# Substitutions in an antibody Fv against ribonuclease P protein

The target is the ribonuclease P protein component from Pseudomonadota.

Target sequence: MVISKKIYHSSYSSIFFDDDSPDLKLKIVVKKKDYSLAVQRNKIKRWIREIFNKNLLNNGYVVVVRSGFLETGFKNISSDFQTALDNFVKGR

Starting Fv, with residues marked HC (heavy chain) or LC (light chain) and numbered sequentially along each chain: VH: QVQLVESGGGLVKPGGSLRLSCAASGFTFSSYAMSWVRQAPGKGLEWVGRIRRKKEGSTTDYAAPVKGRFTFSRDDSKNTLYLQMSSLKTEDTALYYCTTELSLLEISPDSPDYWGQGTLVTVSS VL: DIQMTQSPSSLSASVGDRVTITCRASQSVYELLNWYQQKPGKAPKFLIYALSGPQGGVPSRFRGSGSGTDFTLTISSLQPEDFATYYCQQMFVLPYTFGQGTKVEIK

A model of the two together, with the target as the first chain:
Amino acid sequence: MVISKKIYHSSYSSIFFDDDSPDLKLKIVVKKKDYSLAVQRNKIKRWIREIFNKNLLNNGYVVVVRSGFLETGFKNISSDFQTALDNFVKGR
Amino acid sequence: QVQLVESGGGLVKPGGSLRLSCAASGFTFSSYAMSWVRQAPGKGLEWVGRIRRKKEGSTTDYAAPVKGRFTFSRDDSKNTLYLQMSSLKTEDTALYYCTTELSLLEISPDSPDYWGQGTLVTVSS
Amino acid sequence: DIQMTQSPSSLSASVGDRVTITCRASQSVYELLNWYQQKPGKAPKFLIYALSGPQGGVPSRFRGSGSGTDFTLTISSLQPEDFATYYCQQMFVLPYTFGQGTKVEIK
Repeated sequence: MVISKKIYHSSYSSIFFDDDSPDLKLKIVVKKKDYSLAVQRNKIKRWIREIFNKNLLNNGYVVVVRSGFLETGFKNISSDFQTALDNFVKGR
Repeated sequence: QVQLVESGGGLVKPGGSLRLSCAASGFTFSSYAMSWVRQAPGKGLEWVGRIRRKKEGSTTDYAAPVKGRFTFSRDDSKNTLYLQMSSLKTEDTALYYCTTELSLLEISPDSPDYWGQGTLVTVSS
Repeated sequence: DIQMTQSPSSLSASVGDRVTITCRASQSVYELLNWYQQKPGKAPKFLIYALSGPQGGVPSRFRGSGSGTDFTLTISSLQPEDFATYYCQQMFVLPYTFGQGTKVEIK
């Protein structure tokens, strides 16, 4: 059976889990082409870390951010991520 | 200085066996999954398989054409990756590279992209 | 297995040309695609990593783009040292398959 690394995928973000390095800390990918200002990228990382810390999820996750992330807003993103993370954790 | 040095290649008849070695130095070998990638003369790259770290039980995964005929092993105390080949076919003729296989979290601009120079295996009657 | 199909198989170009190489996956691999460069007689080397962009020391003329099934490697102004074969590799699911390669030659 092929095991998918994908936890979440939408127009503004993807979340992956890589069980080949479950001991490595959360990795957040925000490219300058999507968010050119460092303050924007730092804000995005802060939002994502808050969501993952709240769930006590530290290791093995990769979050990819695309354009539209900030415009979606923290409340909506937190809800979307929470649903996906709950489903992933329960299915483990 | 990081180095991966493959050895053990040579000429072998179909149905034969051969054992390749890959000696690693200059990095923490035990921290990485390892892979073999082969390249037939004048052809493209082909992923052969991978072996995970000891902490994941050194589990292996193989490409379909070699499954059941090739066996990977590793000896972290000797910093060496092995490829045991059996029931060799002419289609197995290739330059065999050992390389690190990085996870999504290990990949970065400074990632240890380590490849050997390859060892040639020729399977011919 | 996910099939990775590169096009073109080979191309001839002049120094200074814009070169575009495509890679198509038989199913979505999301953002999880690497590009490699292999010069004649040498081992392959990472050019563009999945998610992280170019390897350190890779010139800015190399750009990767795409997601899902369609990916592009662009060389904005081809240099003499860029003669090589380029490979994509998906890193989404085992086996981690390579494309067939695209050979870039001087005209």

All structures and binding outcomes here are computed predictions, not measurements.

## Trial 1: LC p.Leu51Pro, p.Ser52Ala and p.Phe92Arg

LC Leu51 grazes target Val29, Lys31, Val62 and Val64, LC Ser52 hydrogen-bonds to target Lys27, and LC Phe92 rests against target Lys5 and Lys6. Relative to the starting baseline, these substitutions are predicted to strongly disfavor complex formation. No reliable pose emerges, and the baseline stays. The lysines may repel arginine, and proline may distort its loop.

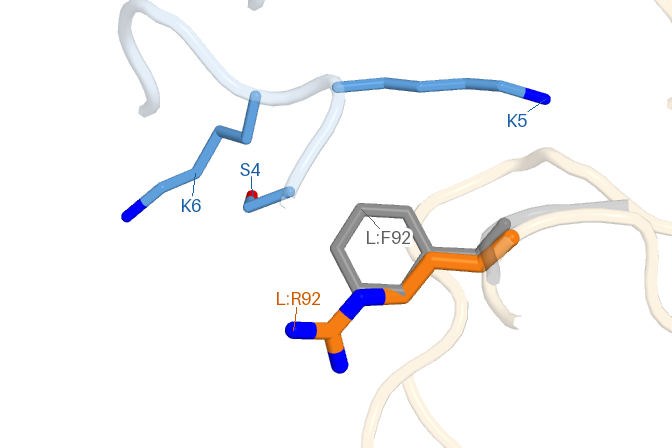
LC p.Phe92Arg overlaid on the baseline pose near Ser4, Lys5 and Lys6, with the old side chain gray, the new orange and target residues blue. The close-ups each come from a single predicted structure, whose polar contacts are dashed; only those that persist from model to model count as bonds in the text.

## Trial 2: HC p.Arg50Asn and p.Ser103Leu

HC Arg50 forms a salt bridge with target Asp20, which HC Ser103 touches while hydrogen-bonding to target Ser21. For this variant, predicted binding deteriorates sharply. It has no dependable placement and is dropped, plausibly because it removes both a charge and a hydroxyl suited to this acidic loop.

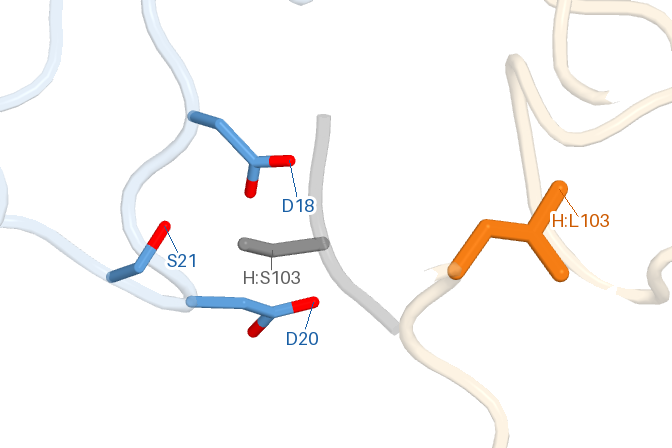
HC p.Ser103Leu overlaid on the baseline pose near target Asp18, Asp20 and Ser21.

## Trial 3: HC p.Ser103Thr, p.Leu105His and p.Ile107Met

HC Ser103 bonds to target Ser21, HC Leu105 lies against target Leu24, Gly60 and Val62, and the HC Ile107 backbone bonds to target Lys27. The substitutions likely favor complex formation in the model, and all three enter the baseline.

HC His105 retains leucine's packing and adds hydrogen bonds to target Asp18, Lys27 and the backbone of Leu24 and Lys25. HC Thr103 keeps its bond to target Ser21 and adds packing there, while HC Met107 preserves the backbone bond. HC Arg53 loses its salt bridge to target Asp23. Histidine seems suited to this partly polar site, although its contribution is not isolated.

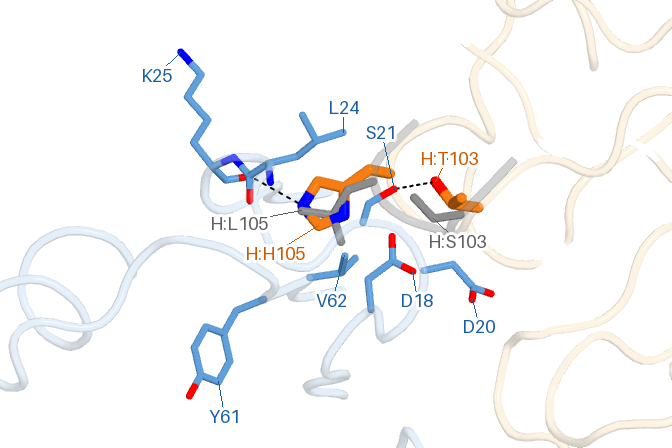
HC p.Leu105His and p.Ser103Thr with target Asp18, Asp20, Ser21, Leu24 and Lys25.

## Trial 4: HC p.Lys55Arg and LC p.Phe92Glu

HC Lys55 only brushes target Asp23, while LC Phe92 contacts target Lys5 and Lys6. Against the baseline, the pair seems to strongly disfavor the modelled complex. It is discarded, with no trustworthy pose to explain the loss.

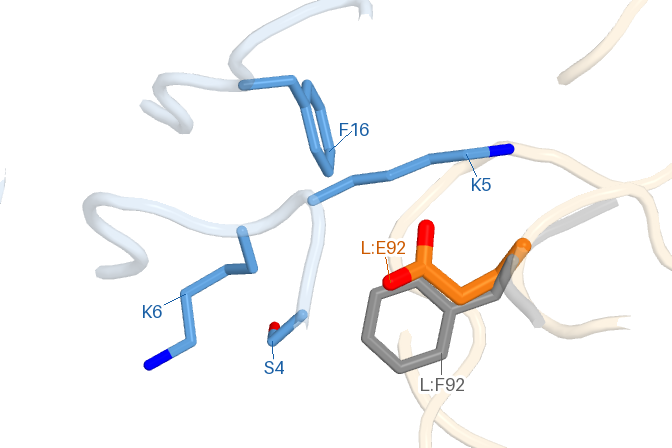
LC p.Phe92Glu overlaid on the baseline pose near target Ser4, Lys5 and Lys6.

## Trial 5: LC p.Leu51Met and p.Phe92Glu

LC Leu51 touches target Phe16 and Val64, and LC Phe92 lies along target Lys5 and Lys6. For this variant, predicted binding improves, and both substitutions join the baseline.

LC Glu92 hydrogen-bonds to target Ser4 and the Lys5 backbone, while LC Met51 retains the contact with target Val64. HC Leu104 and LC Leu32 gain packing against target Lys5, and the HC Arg53 salt bridge returns. Glutamate plausibly suits this basic loop. The loss in trial 4 may therefore reflect HC Arg55, or a need for LC Met51 alongside the glutamate.

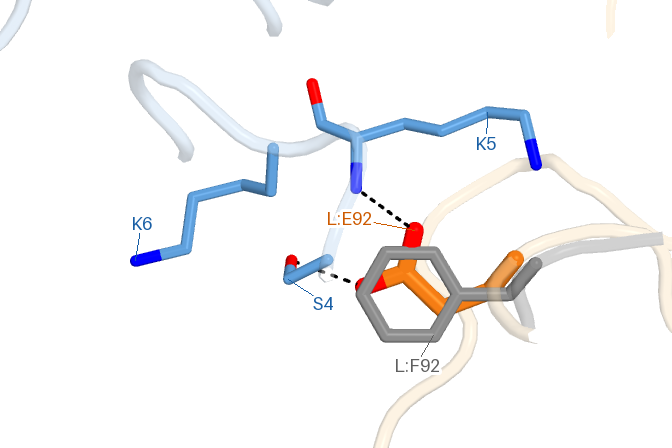
LC p.Phe92Glu with target Ser4, Lys5 and Lys6.

## Trial 6: HC p.Arg52Asn and LC p.Tyr96Ile

HC Arg52 pairs with target Asp20 and bonds to the Asp19 backbone; LC Tyr96 hydrogen-bonds to target Lys5. The substitutions are expected to strongly disfavor complex formation. No pose is well defined, and the baseline holds. Asparagine lacks arginine's charge and isoleucine lacks a hydroxyl, so two anchors may vanish together.

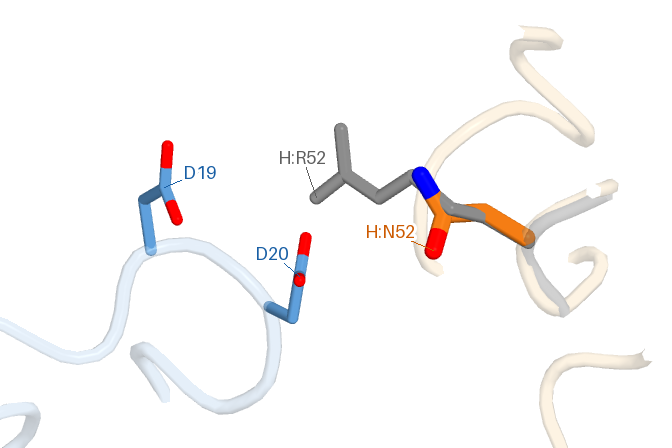
HC p.Arg52Asn overlaid on the baseline pose near target Asp19 and Asp20.

## Trial 7: HC p.His105Leu, LC p.Met51Leu and LC p.Glu92Tyr

HC His105 bonds to target Asp18, Lys27 and the Lys25 and Tyr61 backbones. LC Met51 touches target Val64, and LC Glu92 bonds to target Ser4 and Lys5. Relative to the baseline, the set seems to strongly disfavor the computed complex and is dropped.

HC Leu105 still packs but cannot make side-chain hydrogen bonds. LC Leu51 touches target Val29 and Val64, LC Tyr92 moves to target Val2, and LC Met91 loses its bond to target Lys5. These polar losses probably outweigh new bonds elsewhere to target Lys6 and Lys27.

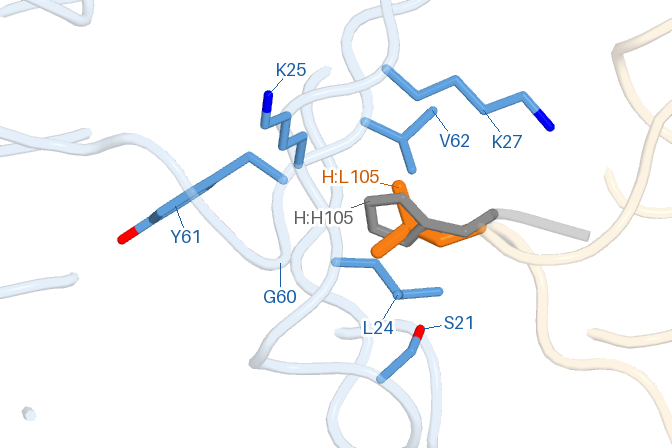
HC p.His105Leu with target Ser21, Leu24, Lys25, Tyr61 and Val62.

## Trial 8: LC p.Glu31Val and p.Met91Tyr

LC Glu31 forms a salt bridge with target Arg66 and bonds to target Ser14; the LC Met91 backbone bonds to target Lys5. For this variant, modelled binding deteriorates greatly, so the baseline remains.

The pose changes: LC Val31 meets target Ile3 and Phe16, while LC Tyr91 bonds to target Lys6 and touches target His9. Losing the charge pair or accommodating the ring may drive the shift.

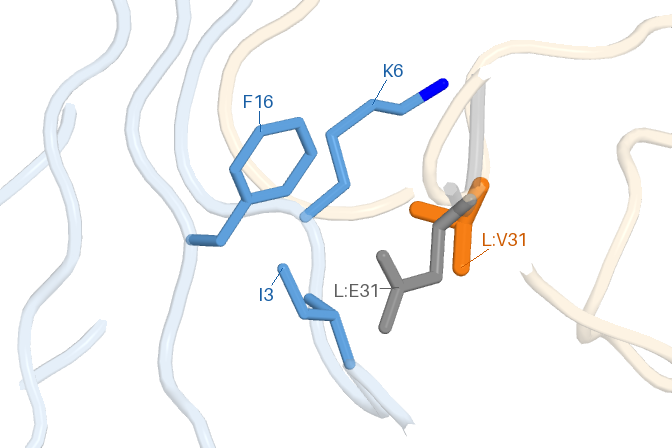
LC p.Glu31Val near target Ile3, Lys6 and Phe16, with the baseline binder overlaid on the new pose.

## Trial 9: LC p.Leu32Lys and p.Val93Gln

LC Leu32 sits against target Lys5 and Phe16, and LC Val93 against target Val2 and Ser4. The pair is predicted to strongly disfavor complex formation. It yields no credible pose and is set aside. Polar replacements may spoil the packing, especially a lysine beside target Lys5.

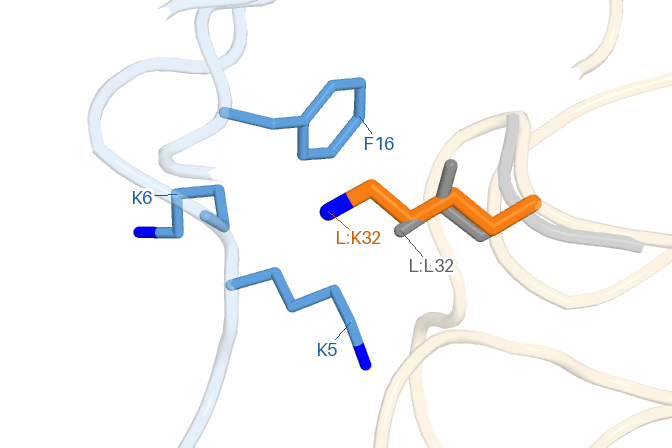
LC p.Leu32Lys overlaid on the baseline pose near target Lys5, Lys6 and Phe16.

## Trial 10: HC p.Thr103Ala and LC p.Met51Phe

HC Thr103 touches target Asp20 and bonds to target Ser21; LC Met51 contacts target Val64. Compared with the baseline, the predicted complex is much less favorable, and neither substitution is kept.

HC Ala103 loses the hydrogen bond, and HC Arg52 loses its salt bridge to target Asp20. LC Phe51 adds packing with target Val29 and a backbone bond to target Lys31, apparently without offsetting the looser hold on the acidic loop.

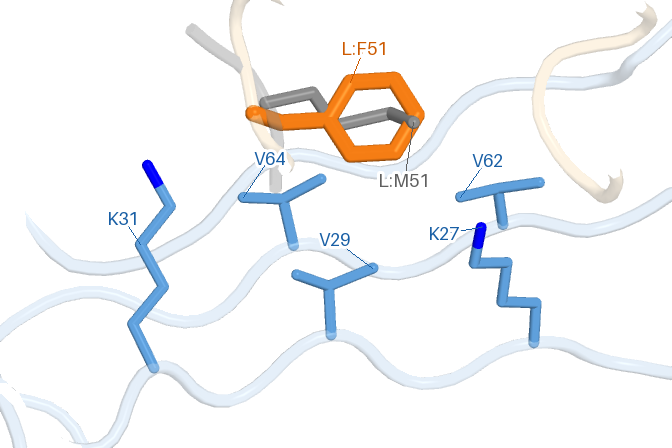
LC p.Met51Phe with target Val29, Lys31 and Val64.

## Trial 11: HC p.Thr103Val and LC p.Met51Phe

HC Thr103 again starts bonded to target Ser21, with LC Met51 against target Val64. For this variant, computed binding falls steeply. No reliable pose results, and the baseline stands. Valine mimics threonine's shape without its hydroxyl, suggesting that this group matters, but LC Phe51 could account for both this loss and the last.

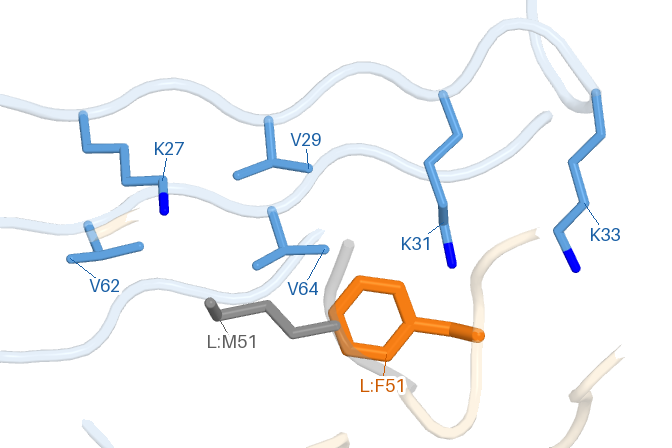
LC p.Met51Phe overlaid on the baseline pose near target Val29, Lys31 and Val64.

## Trial 12: LC p.Tyr30Gln and p.Ser52Pro

LC Tyr30 nestles against target Lys6, His9 and Phe16, whereas LC Ser52 skims target Val29 and Lys31. The substitutions are expected to strongly disfavor complex formation. The variant cannot be placed with confidence and is dropped. Lost aromatic packing or a proline-constrained backbone could be responsible.

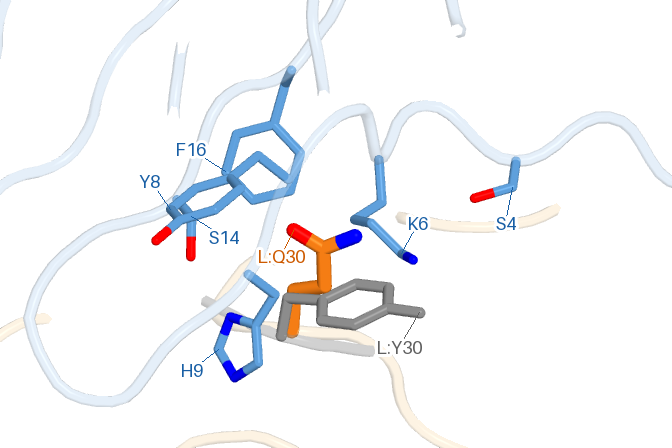
LC p.Tyr30Gln overlaid on the baseline pose near target Lys6, His9 and Phe16.

## Trial 13: HC p.Leu104Tyr, LC p.Glu31His and LC p.Ser52Gln

HC Leu104 contacts target Lys5, Phe16 and Asp18, LC Glu31 pairs with target Arg66, and LC Ser52 grazes target Val29 and Lys31. Relative to the baseline, the set seems to strongly disfavor the modelled complex. It has no dependable pose and is not retained. Tyrosine may crowd its site, and histidine probably forfeits the salt bridge.

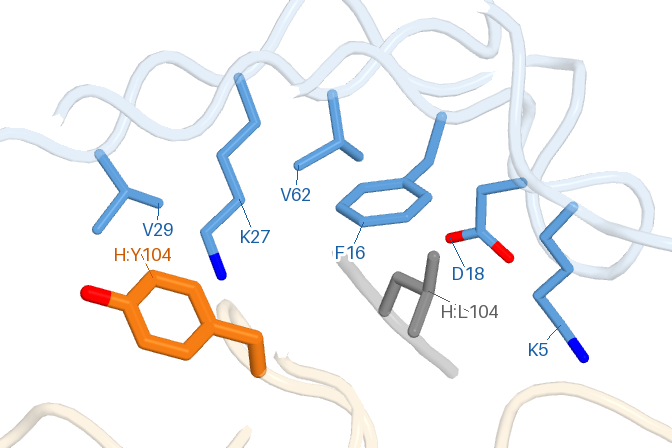
HC p.Leu104Tyr overlaid on the baseline pose near target Lys5, Phe16, Asp18 and Lys27.

## Trial 14: HC p.Lys55Ala and p.Leu104Ile

HC Lys55 forms a salt bridge with target Asp23. HC Leu104, besides packing, bonds through its backbone to target Asp18 and Lys27. For this variant, predicted binding deteriorates sharply. Its placement is uncertain, and the baseline holds. Alanine removes the charge, while isoleucine's branching near the backbone may disturb the fit.

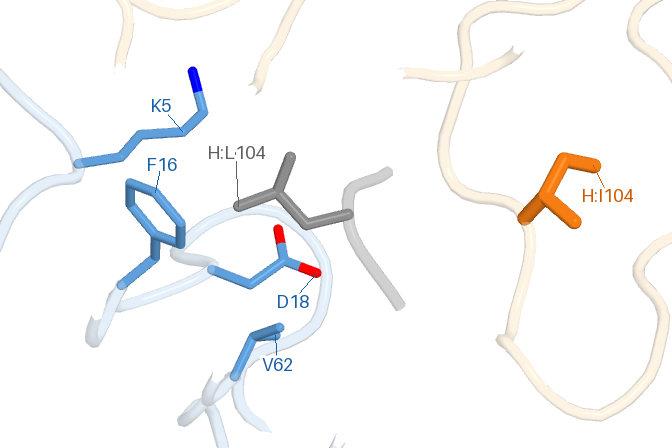
HC p.Leu104Ile overlaid on the baseline pose near target Lys5, Phe16 and Asp18.

## Trial 15: HC p.Lys55Asn, p.Leu104Met and p.His105Thr

HC Lys55 pairs with target Asp23, while HC Leu104 and HC His105 both bond to target Asp18 and Lys27. The substitutions are predicted to strongly disfavor complex formation. No clear pose emerges, and none is kept. Threonine may be too short to reach histidine's partners, though either other change could contribute.

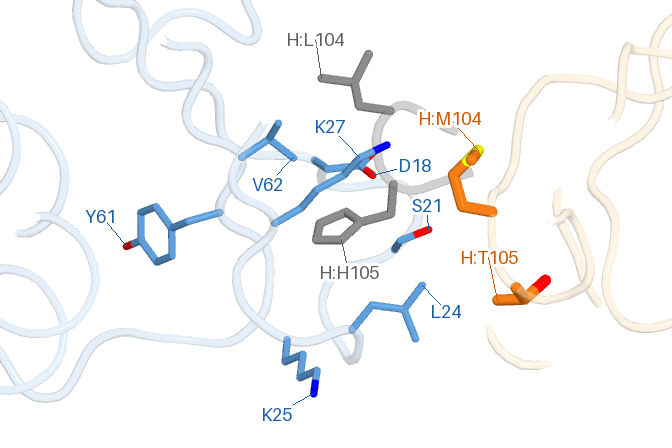
HC p.His105Thr and p.Leu104Met overlaid on the baseline pose near target Asp18, Lys25, Lys27 and Tyr61.

## Trial 16: HC p.Ala33Ile and LC p.Ser52Leu

HC Ala33 has no consistent target contact, and LC Ser52 only brushes target Val29 and Lys31. Relative to the baseline, the pair seems to favor the computed complex, and both are carried forward.

HC Ile33 now reaches target Asp20, and LC Leu52 rests on target Val29. The added packing, from either or both, plausibly outweighs two costs: HC Glu101 approaches the like-charged target Asp20, and HC Arg53 loses its salt bridge to target Asp23.

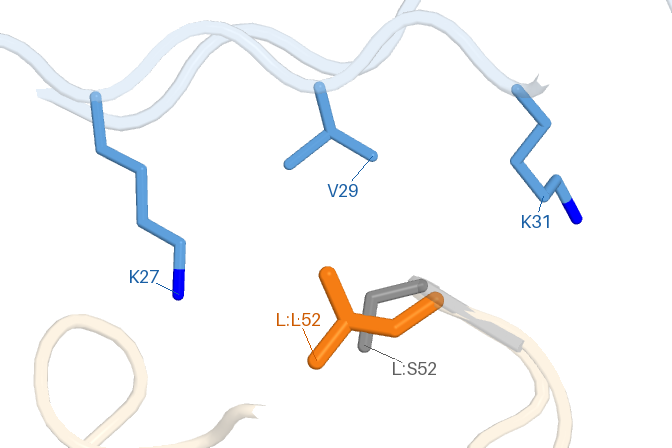
LC p.Ser52Leu with target Lys27, Val29 and Lys31.

## The final design and the target's preferences

The best design comes from trial 16 and is predicted to bind far better than the start. It carries HC p.Ala33Ile, p.Ser103Thr, p.Leu105His and p.Ile107Met, with LC p.Leu51Met, p.Ser52Leu and p.Phe92Glu.

Final sequence: VH: QVQLVESGGGLVKPGGSLRLSCAASGFTFSSYIMSWVRQAPGKGLEWVGRIRRKKEGSTTDYAAPVKGRFTFSRDDSKNTLYLQMSSLKTEDTALYYCTTELTLHEMSPDSPDYWGQGTLVTVSS VL: DIQMTQSPSSLSASVGDRVTITCRASQSVYELLNWYQQKPGKAPKFLIYAMLGPQGGVPSRFRGSGSGTDFTLTISSLQPEDFATYYCQQMEVLPYTFGQGTKVEIK

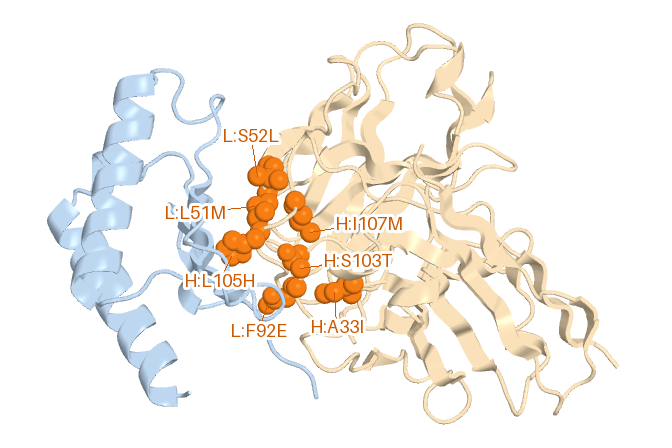
The final complex, with the target pale blue, the binder pale orange and side chains differing from the start as orange spheres.

Because substitutions always come in groups, individual preferences are inferred. At the target's Asp20 and Ser21, the predictions favor arginines at HC 50 and 52, a small hydroxyl side chain at HC 103 and aliphatic packing at HC 33. Along its strands, they favor leucine at HC 104, a histidine that both packs and hydrogen-bonds at HC 105, an aromatic ring at LC 30, and nonaromatic hydrophobic residues at LC 32, 51 and 52. They also favor glutamate at LC 31 for target Arg66, and LC Glu92 and LC Tyr96 around target Ser4 and Lys5.

The predictions argue against stripping these polar anchors, adding positive charge beside target Lys5, placing proline at LC 51 or 52, and replacing HC Lys55 or HC Leu104, even conservatively.